Interviewer: The starting design is an antibody Fv against a SnoaL-like domain-containing protein from Actinomycetes.

Target: MDHLSRLVAVEEVRRVMARYVYNADHHRWDDLAALFTPDAPFTAYAVDGTVQAQMTGRDDIAQQLKSRNDPDSVLVHHLFSSEVDIEPEDSATGVWAMEDVVTRPSASEGEPTGMHGYGHYRVRFARLDGRWAIAELRITRLRLDWTR

Starting design: VH: EVKLHQSGAELVNPGASVKISCKAPGYISPGSATEWVKQRPGHGLEWIGEIDHEFDEINYNEKFKDKATFTADTSSNTAYMQLSSLTSDDSAVYYCAKLHMNYWGQGTTVTVSS VL: DIELTQSPSSMYASLGERVTITCKASQDIKNILNWFQQKPGKSPKTLIYHATRLKDGVPSRFSGSGSGQDYSLIISSLEFEDMGIYYCLQMYALPLTFGGGTKLELK

In silico complex, binder last:
Amino acid sequence: MDHLSRLVAVEEVRRVMARYVYNADHHRWDDLAALFTPDAPFTAYAVDGTVQAQMTGRDDIAQQLKSRNDPDSVLVHHLFSSEVDIEPEDSATGVWAMEDVVTRPSASEGEPTGMHGYGHYRVRFARLDGRWAIAELRITRLRLDWTR
Amino acid sequence: EVKLHQSGAELVNPGASVKISCKAPGYISPGSATEWVKQRPGHGLEWIGEIDHEFDEINYNEKFKDKATFTADTSSNTAYMQLSSLTSDDSAVYYCAKLHMNYWGQGTTVTVSS
Amino acid sequence: DIELTQSPSSMYASLGERVTITCKASQDIKNILNWFQQKPGKSPKTLIYHATRLKDGVPSRFSGSGSGQDYSLIISSLEFEDMGIYYCLQMYALPLTFGGGTKLELK
């Protein structure tokens, strides 16, 4: 792969993640899930390394994300620095520094009303039918601050 | 129906080493995590550990940290487990699995002779 | 390590019966639990993931339930092809651990 084609691929991969966070912020869970390959694993980890959520495939991703997020929740996802490597056989990997801020107007009494999380998206990509898709997503957390 | 393809059965002497391969088909993303599992006759399933070469993550079950070594070749979508210093307790069927254990290999029988 | 205790360890059942297999975790595993079927001489096959979600291609007579520490696999109407050994697996925390298995035999 020549240098120009590799740079174009990096930009396309970064655009997928930009679409991911935009769709999450706007509760577009079906559009977000369509960014994944059909069988993609998606795992979110707590700070202590235990599994906070585990999803496999588009339908499961859309269903679980929808059920985890009240319709009136305000979601804000920020992507920061990233490293992206274009690999052989239509594959790529990347790591994004990220944070998310959640406000939950409909939180039940005794539940947190918000969350501010800090960590990384660790992502594997595959190119399918001429476009890049998320083949695996891991969310690792360095810090979670709950609001009561 | 074969989803992951493992290398063939091994008959080996005590103290030897063996290397088992696990090849995923192209529709499974290269470099996704590979889980390794042991099953002895009449015993259940035991997790040996996992490797994700692309994320530079290797996790061993403490029980197997001195027995098993994981490597991978992402260009061929193949993961490997080497078992060293074999004893009769290592005679088992060994499986690989991927995608949160949703896809399994056919198993590789290792027999350690006396 | 999180221990998974399956019950019963073995059972006999007739065609058409409702079968329930249980898996108890030593701590809350947040529904991060899978169920597998292993037929004699074959590799394990995933039936249920995330405690309750049926894998594509698995017959609808299989279902999963439970939360926290207590989980069940249910076969609503047993068929001949359902003979084998059933395992639960937690993927909540390392090391990953399996239940001891439940051998299901037809009468």

How does it sit?

Designer: Every structure and binding effect here is computed, not measured. Numbering runs sequentially along each chain. Heavy-chain CDR-H2 lies across the target's strands, with D52 and E57 salt-bridging target R138 and F55 resting beside them. In CDR-H3, heavy-chain H100 hydrogen-bonds to target T43 and T56. The light chain covers the target loop at T50 and V51, nearby Q54, and a helix carrying D60, Q63 and Q64.

Interviewer: What happens with heavy-chain Y103L and light-chain Y49W?

Designer: Y103 hydrogen-bonds to target D39, and Y49 lies against target D60. The variant ranks lower than the start. Tryptophan adds a hydrogen bond to D60, while leucine makes no lasting contact. Either mutation could be responsible.

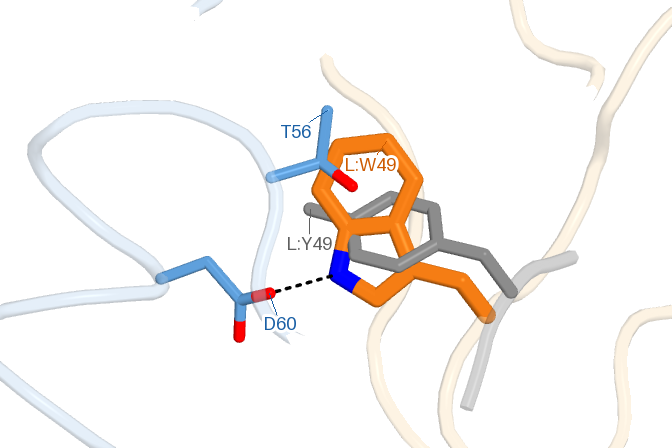
Light-chain Y49W near target T56 and D60, with the old side chain gray, the new one orange and target residues blue. Dashes in these pictures mark polar contacts in a single prediction; some don't hold up in repeat predictions, and the text doesn't count them.

Interviewer: And heavy-chain E54I with N102R?

Designer: E54 leans on target R124 but sits near the like-charged target E87; N102 only grazes target T56. The predicted effect is positive, and this becomes the parent. Isoleucine keeps the R124 contact, while arginine lies along T56 and hydrogen-bonds to its backbone. Relief of charge repulsion and arginine's longer reach may both help.

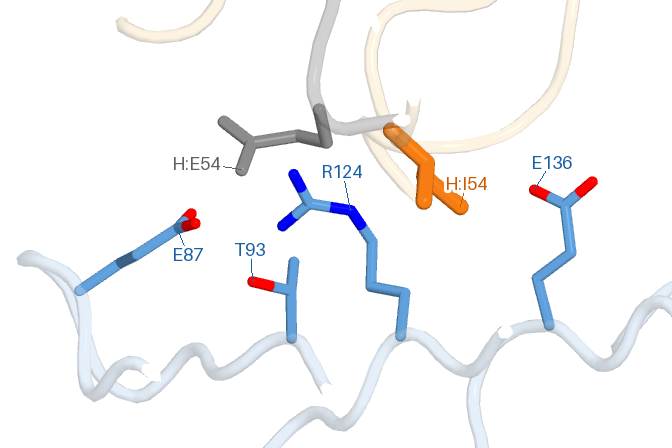
Heavy-chain E54I with target E87, T93, R124 and E136.

Interviewer: How about heavy-chain L99W and Y103R?

Designer: L99 rests on target P41, and Y103 now just brushes target D39. This pair is predicted to weaken binding greatly. The model cannot place the complex reliably, so crowding by tryptophan is only a guess.

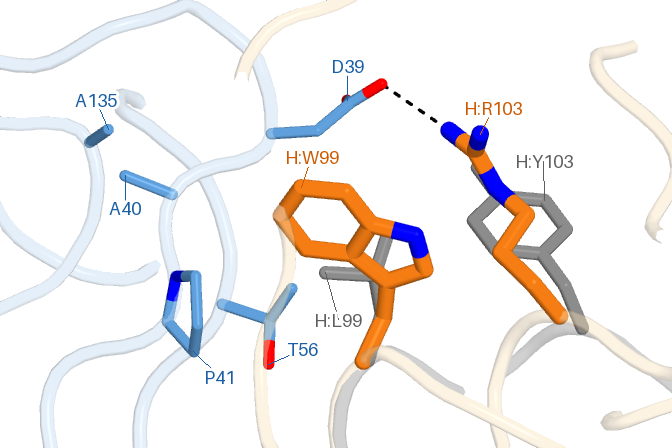
Heavy-chain L99W and Y103R near target D39, P41 and T56.

Interviewer: Suppose heavy-chain L99Y comes with light-chain M91N.

Designer: L99 covers target P41, and M91 presses against target Q54. The variant is far inferior by the score. Tyrosine reaches target D39 as well as P41, and heavy-chain Y103 regains its D39 hydrogen bond, but asparagine scarcely reaches Q54. Losing methionine's long, flexible side chain may outweigh those gains.

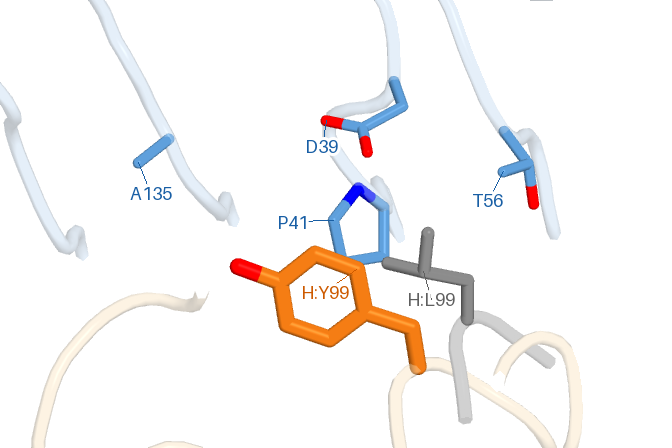
Heavy-chain L99Y near target D39 and P41.

Interviewer: What about heavy-chain R102N with light-chain M91L?

Designer: R102 holds the backbone of target T56, and M91 meets target Q54. Predicted binding is worse. Both replacements only skim the target, which suggests that reach matters: leucine is hydrophobic like methionine, but shorter and branched.

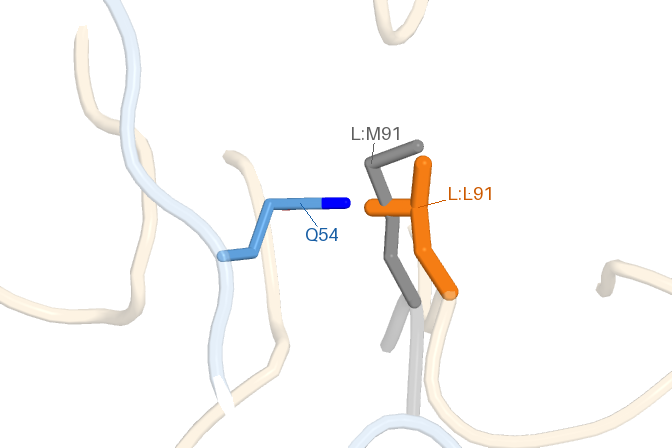
Light-chain M91L beside target Q54.

Interviewer: What do heavy-chain A33N and Y103F do?

Designer: A33 has marginal contact with target R138, as does Y103 with target D39. Together they have a negative predicted effect. Asparagine gains a hydrogen bond to R138, and phenylalanine, lacking the hydroxyl, loses touch with D39. These small changes do not explain the drop.

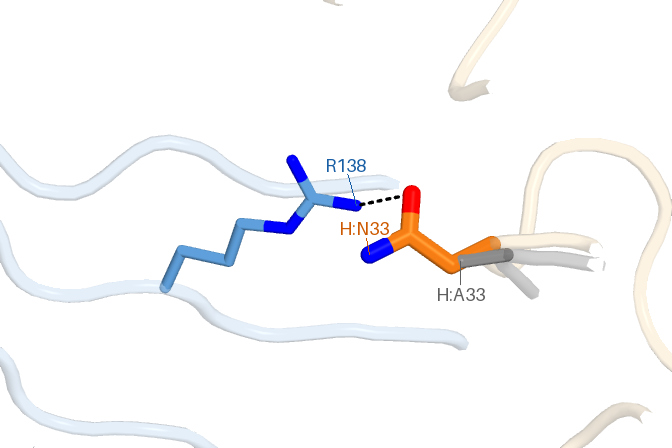
Heavy-chain A33N beside target R138.

Interviewer: Take heavy-chain S32Y with light-chain M91S.

Designer: S32 lightly touches target P41 and E136, while M91 sits on target Q54. This variant ranks far lower. Tyrosine settles against P41 and E136 and hydrogen-bonds to the backbone of target A135, but serine leaves Q54 almost uncovered. Methionine's loss is again a suspect, though the added bulk could also cost something.

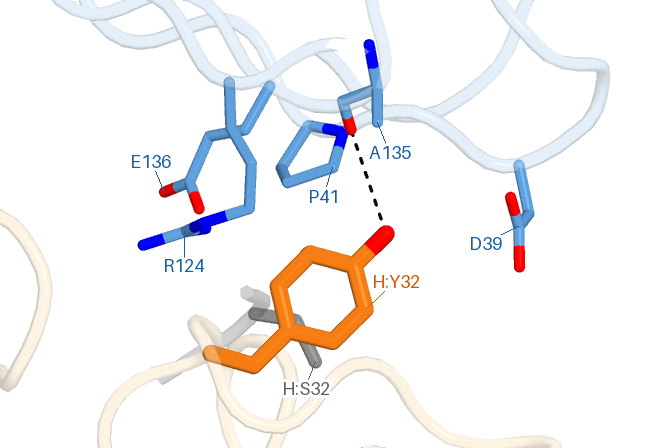
Heavy-chain S32Y among target P41, A135 and E136.

Interviewer: And heavy-chain S29G with F55G?

Designer: S29 grazes target R124 and A135; F55 lies against target R122 and R138. The variant is predicted to bind worse. Neither glycine keeps a stable contact. An aromatic ring suits arginine's flat, charged end, so its removal plausibly hurts, and glycines may also loosen the loops.

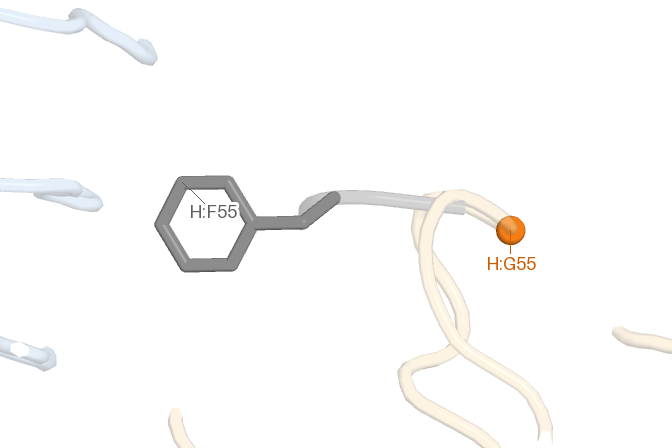
Heavy-chain F55G, with the old binder laid onto the new pose and no target residue close enough to draw.

Interviewer: How do heavy-chain D52Y and L99N fare?

Designer: D52 salt-bridges target R138, despite nearby target E136, and L99 contacts target P41. By the score, the result is inferior. Tyrosine touches R138 without pairing charges, and asparagine hydrogen-bonds to the backbone of target D39. Other hydrogen bonds form, but heavy-chain F55 loses R138 and heavy-chain R102 loses its bond to target T56, probably a poor trade.

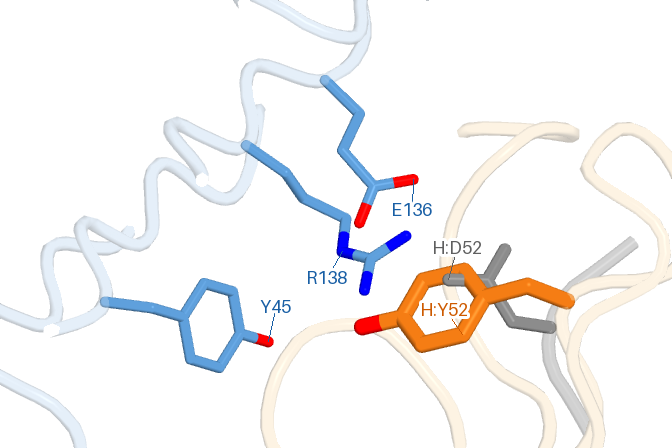
Heavy-chain D52Y near target E136 and R138.

Interviewer: Consider heavy-chain F55Q and light-chain H50D.

Designer: F55 rests on target R122 and R138, and H50 hydrogen-bonds to target Q64. The predicted effect is strongly negative. No trustworthy pose emerges. Losing the phenyl ring, or putting an acid near the helix bearing target D60, could each contribute.

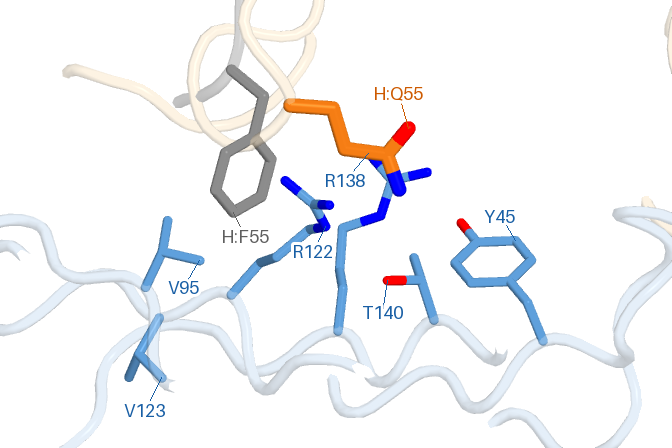
Heavy-chain F55Q near target R122, V123 and R138.

Interviewer: What of heavy-chain I54D with R102L?

Designer: I54 leans on target R124, and R102 bonds to the backbone of target T56. The pair ranks lower. Aspartate gains a salt bridge to R124, but leucine's side chain cannot donate a hydrogen bond and hardly reaches T56. Heavy-chain H100 shifts too, losing target T43 and Q54, so a disturbed CDR-H3 may cancel the gain.

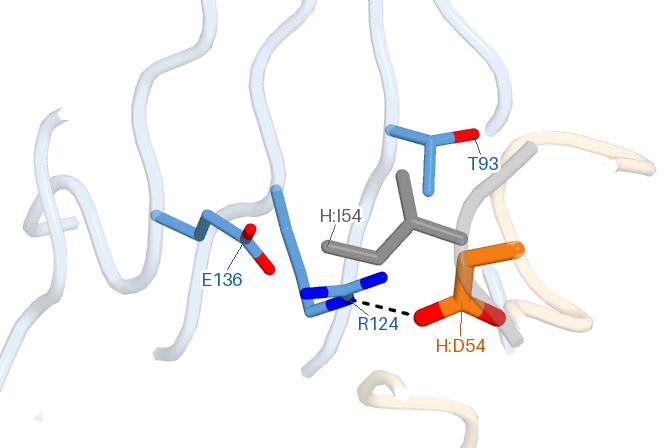
Heavy-chain I54D with target T93, R124 and E136.

Interviewer: And heavy-chain S32Y with light-chain Y92S?

Designer: S32 skims target P41 and E136. Y92 covers target T50 and V51, hydrogen-bonding to T50 and pairing backbones with V51. The mutations are predicted to weaken binding. The new tyrosine meets target P41 and R124, while the new serine keeps only the backbone bond. The lost ring may matter, but S32Y appears in both losing pairs and could share the blame.

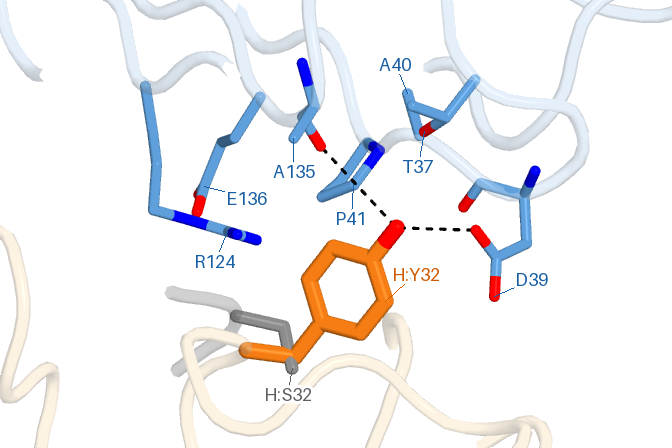
Heavy-chain S32Y near target P41, R124 and E136.

Interviewer: What happens with heavy-chain I54S and Y103L?

Designer: I54 contacts target R124, and Y103 only just reaches target D39. This variant is superior by the score and becomes the parent. Serine hydrogen-bonds to R124, while leucine has no persistent contact. Heavy-chain L99 moves from target P41 to D39, and heavy-chain H100 gains a bond to the backbone of target M55. A small, neutral hydroxyl plausibly suits an arginine with acidic neighbors. Y103L also appeared in a losing pair, so its own contribution is unclear.

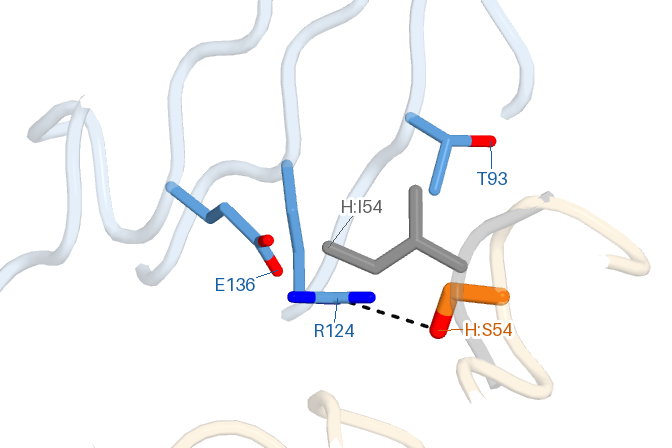
Heavy-chain I54S with target T93, R124 and E136.

Interviewer: How about light-chain M91N and A93N?

Designer: M91 lies on target Q54, and A93 brushes target T50. Binding is predicted to be much worse. Yet the asparagines sit against Q54 and T50 respectively, so the contacts do not explain it. Every variant replacing M91 has fallen, hinting that methionine may also support the loop's shape.

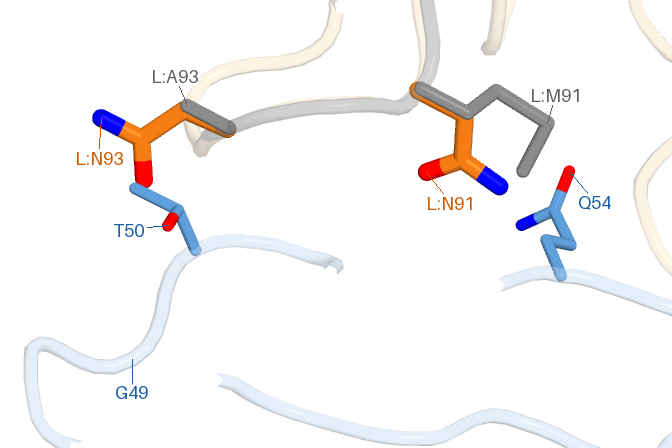
Light-chain M91N and A93N near target G49, T50 and Q54.

Interviewer: And heavy-chain S54D with R102N?

Designer: S54 hydrogen-bonds to target R124. R102 holds the backbone of target T56 and, in this parent, salt-bridges target D60. The variant ranks lower. Aspartate pairs with R124 but approaches the like-charged target E87, and asparagine gives up both of arginine's bonds. Repulsion and lost anchoring are both plausible causes.

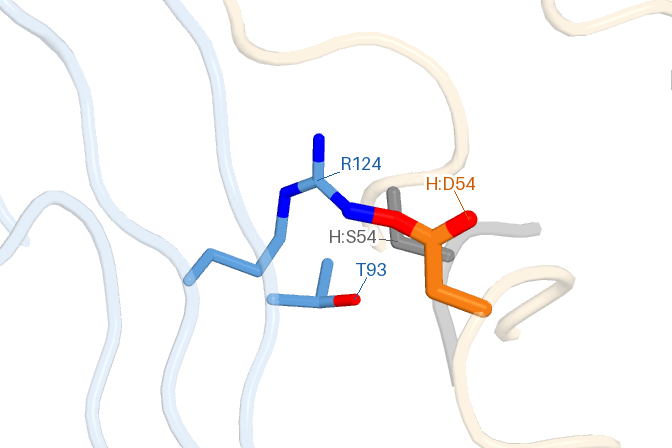
Heavy-chain S54D with target T93 and R124.

Interviewer: What do heavy-chain D52H and E57A do?

Designer: Both original acids form salt bridges with target R138. The predicted effect is large and negative. Neither replacement maintains contact, and heavy-chain S54 loses its bond to target R124. Charge pairing at R138 probably holds this loop in place.

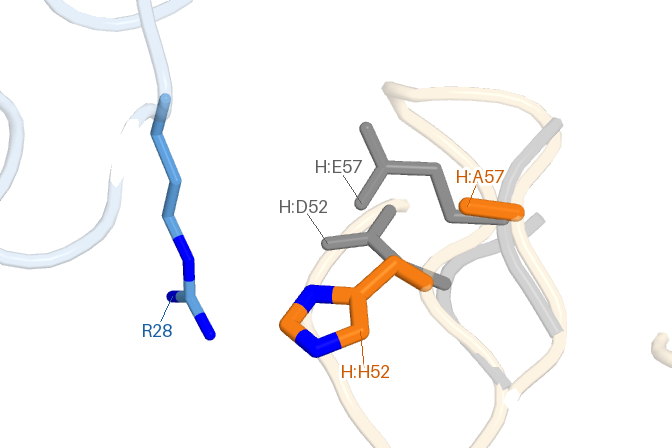
Heavy-chain D52H and E57A near target R28, with the old binder laid onto the new pose.

Interviewer: Which design comes out best overall?

Designer: The parent carrying heavy-chain E54S, N102R and Y103L, with the light chain unchanged. It ranks far higher than the start, and its predicted interface is confident.

Final design: VH: EVKLHQSGAELVNPGASVKISCKAPGYISPGSATEWVKQRPGHGLEWIGEIDHSFDEINYNEKFKDKATFTADTSSNTAYMQLSSLTSDDSAVYYCAKLHMRLWGQGTTVTVSS VL: DIELTQSPSSMYASLGERVTITCKASQDIKNILNWFQQKPGKSPKTLIYHATRLKDGVPSRFSGSGSGQDYSLIISSLEFEDMGIYYCLQMYALPLTFGGGTKLELK

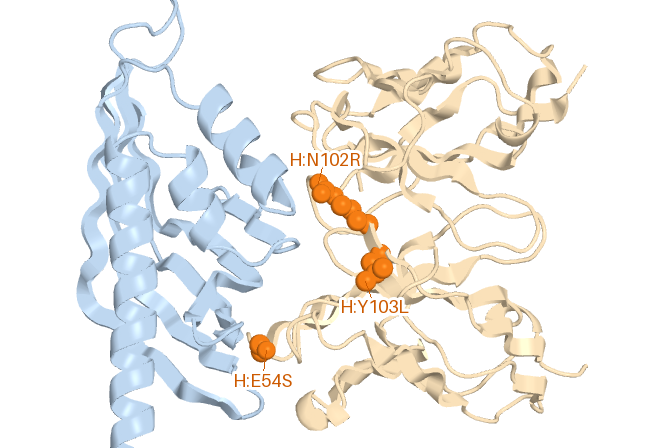
The whole final complex, with the target pale blue, the binder pale orange and side chains differing from the start as orange spheres.

Interviewer: What does this target want from a binder?

Designer: Mutations came in pairs, so single positions are inferences. Around target R138 and R122, the predictions favor acids at heavy-chain 52 and 57 and an aromatic ring at 55. Beside target R124, they favor a neutral residue at heavy-chain 54, with serine in the best design. In heavy-chain CDR-H3, they favor leucine at 99 and arginine at 102, long enough to reach target T56 and D60. Heavy-chain H100 supplies hydrogen bonds between them, though it was never varied.

In the light chain, they favor methionine at 91 against target Q54, tyrosine at 92 over the T50 and V51 loop, and Y49, H50 and R53 along the helix, with the untested R53 pairing with target D60.

They disfavor removing the acids around target R138, shortening heavy-chain R102 or light-chain M91, and putting large rings at heavy-chain 32 or 99. A new hydrogen bond or salt bridge seldom pays in these predictions when an existing anchor is lost with it.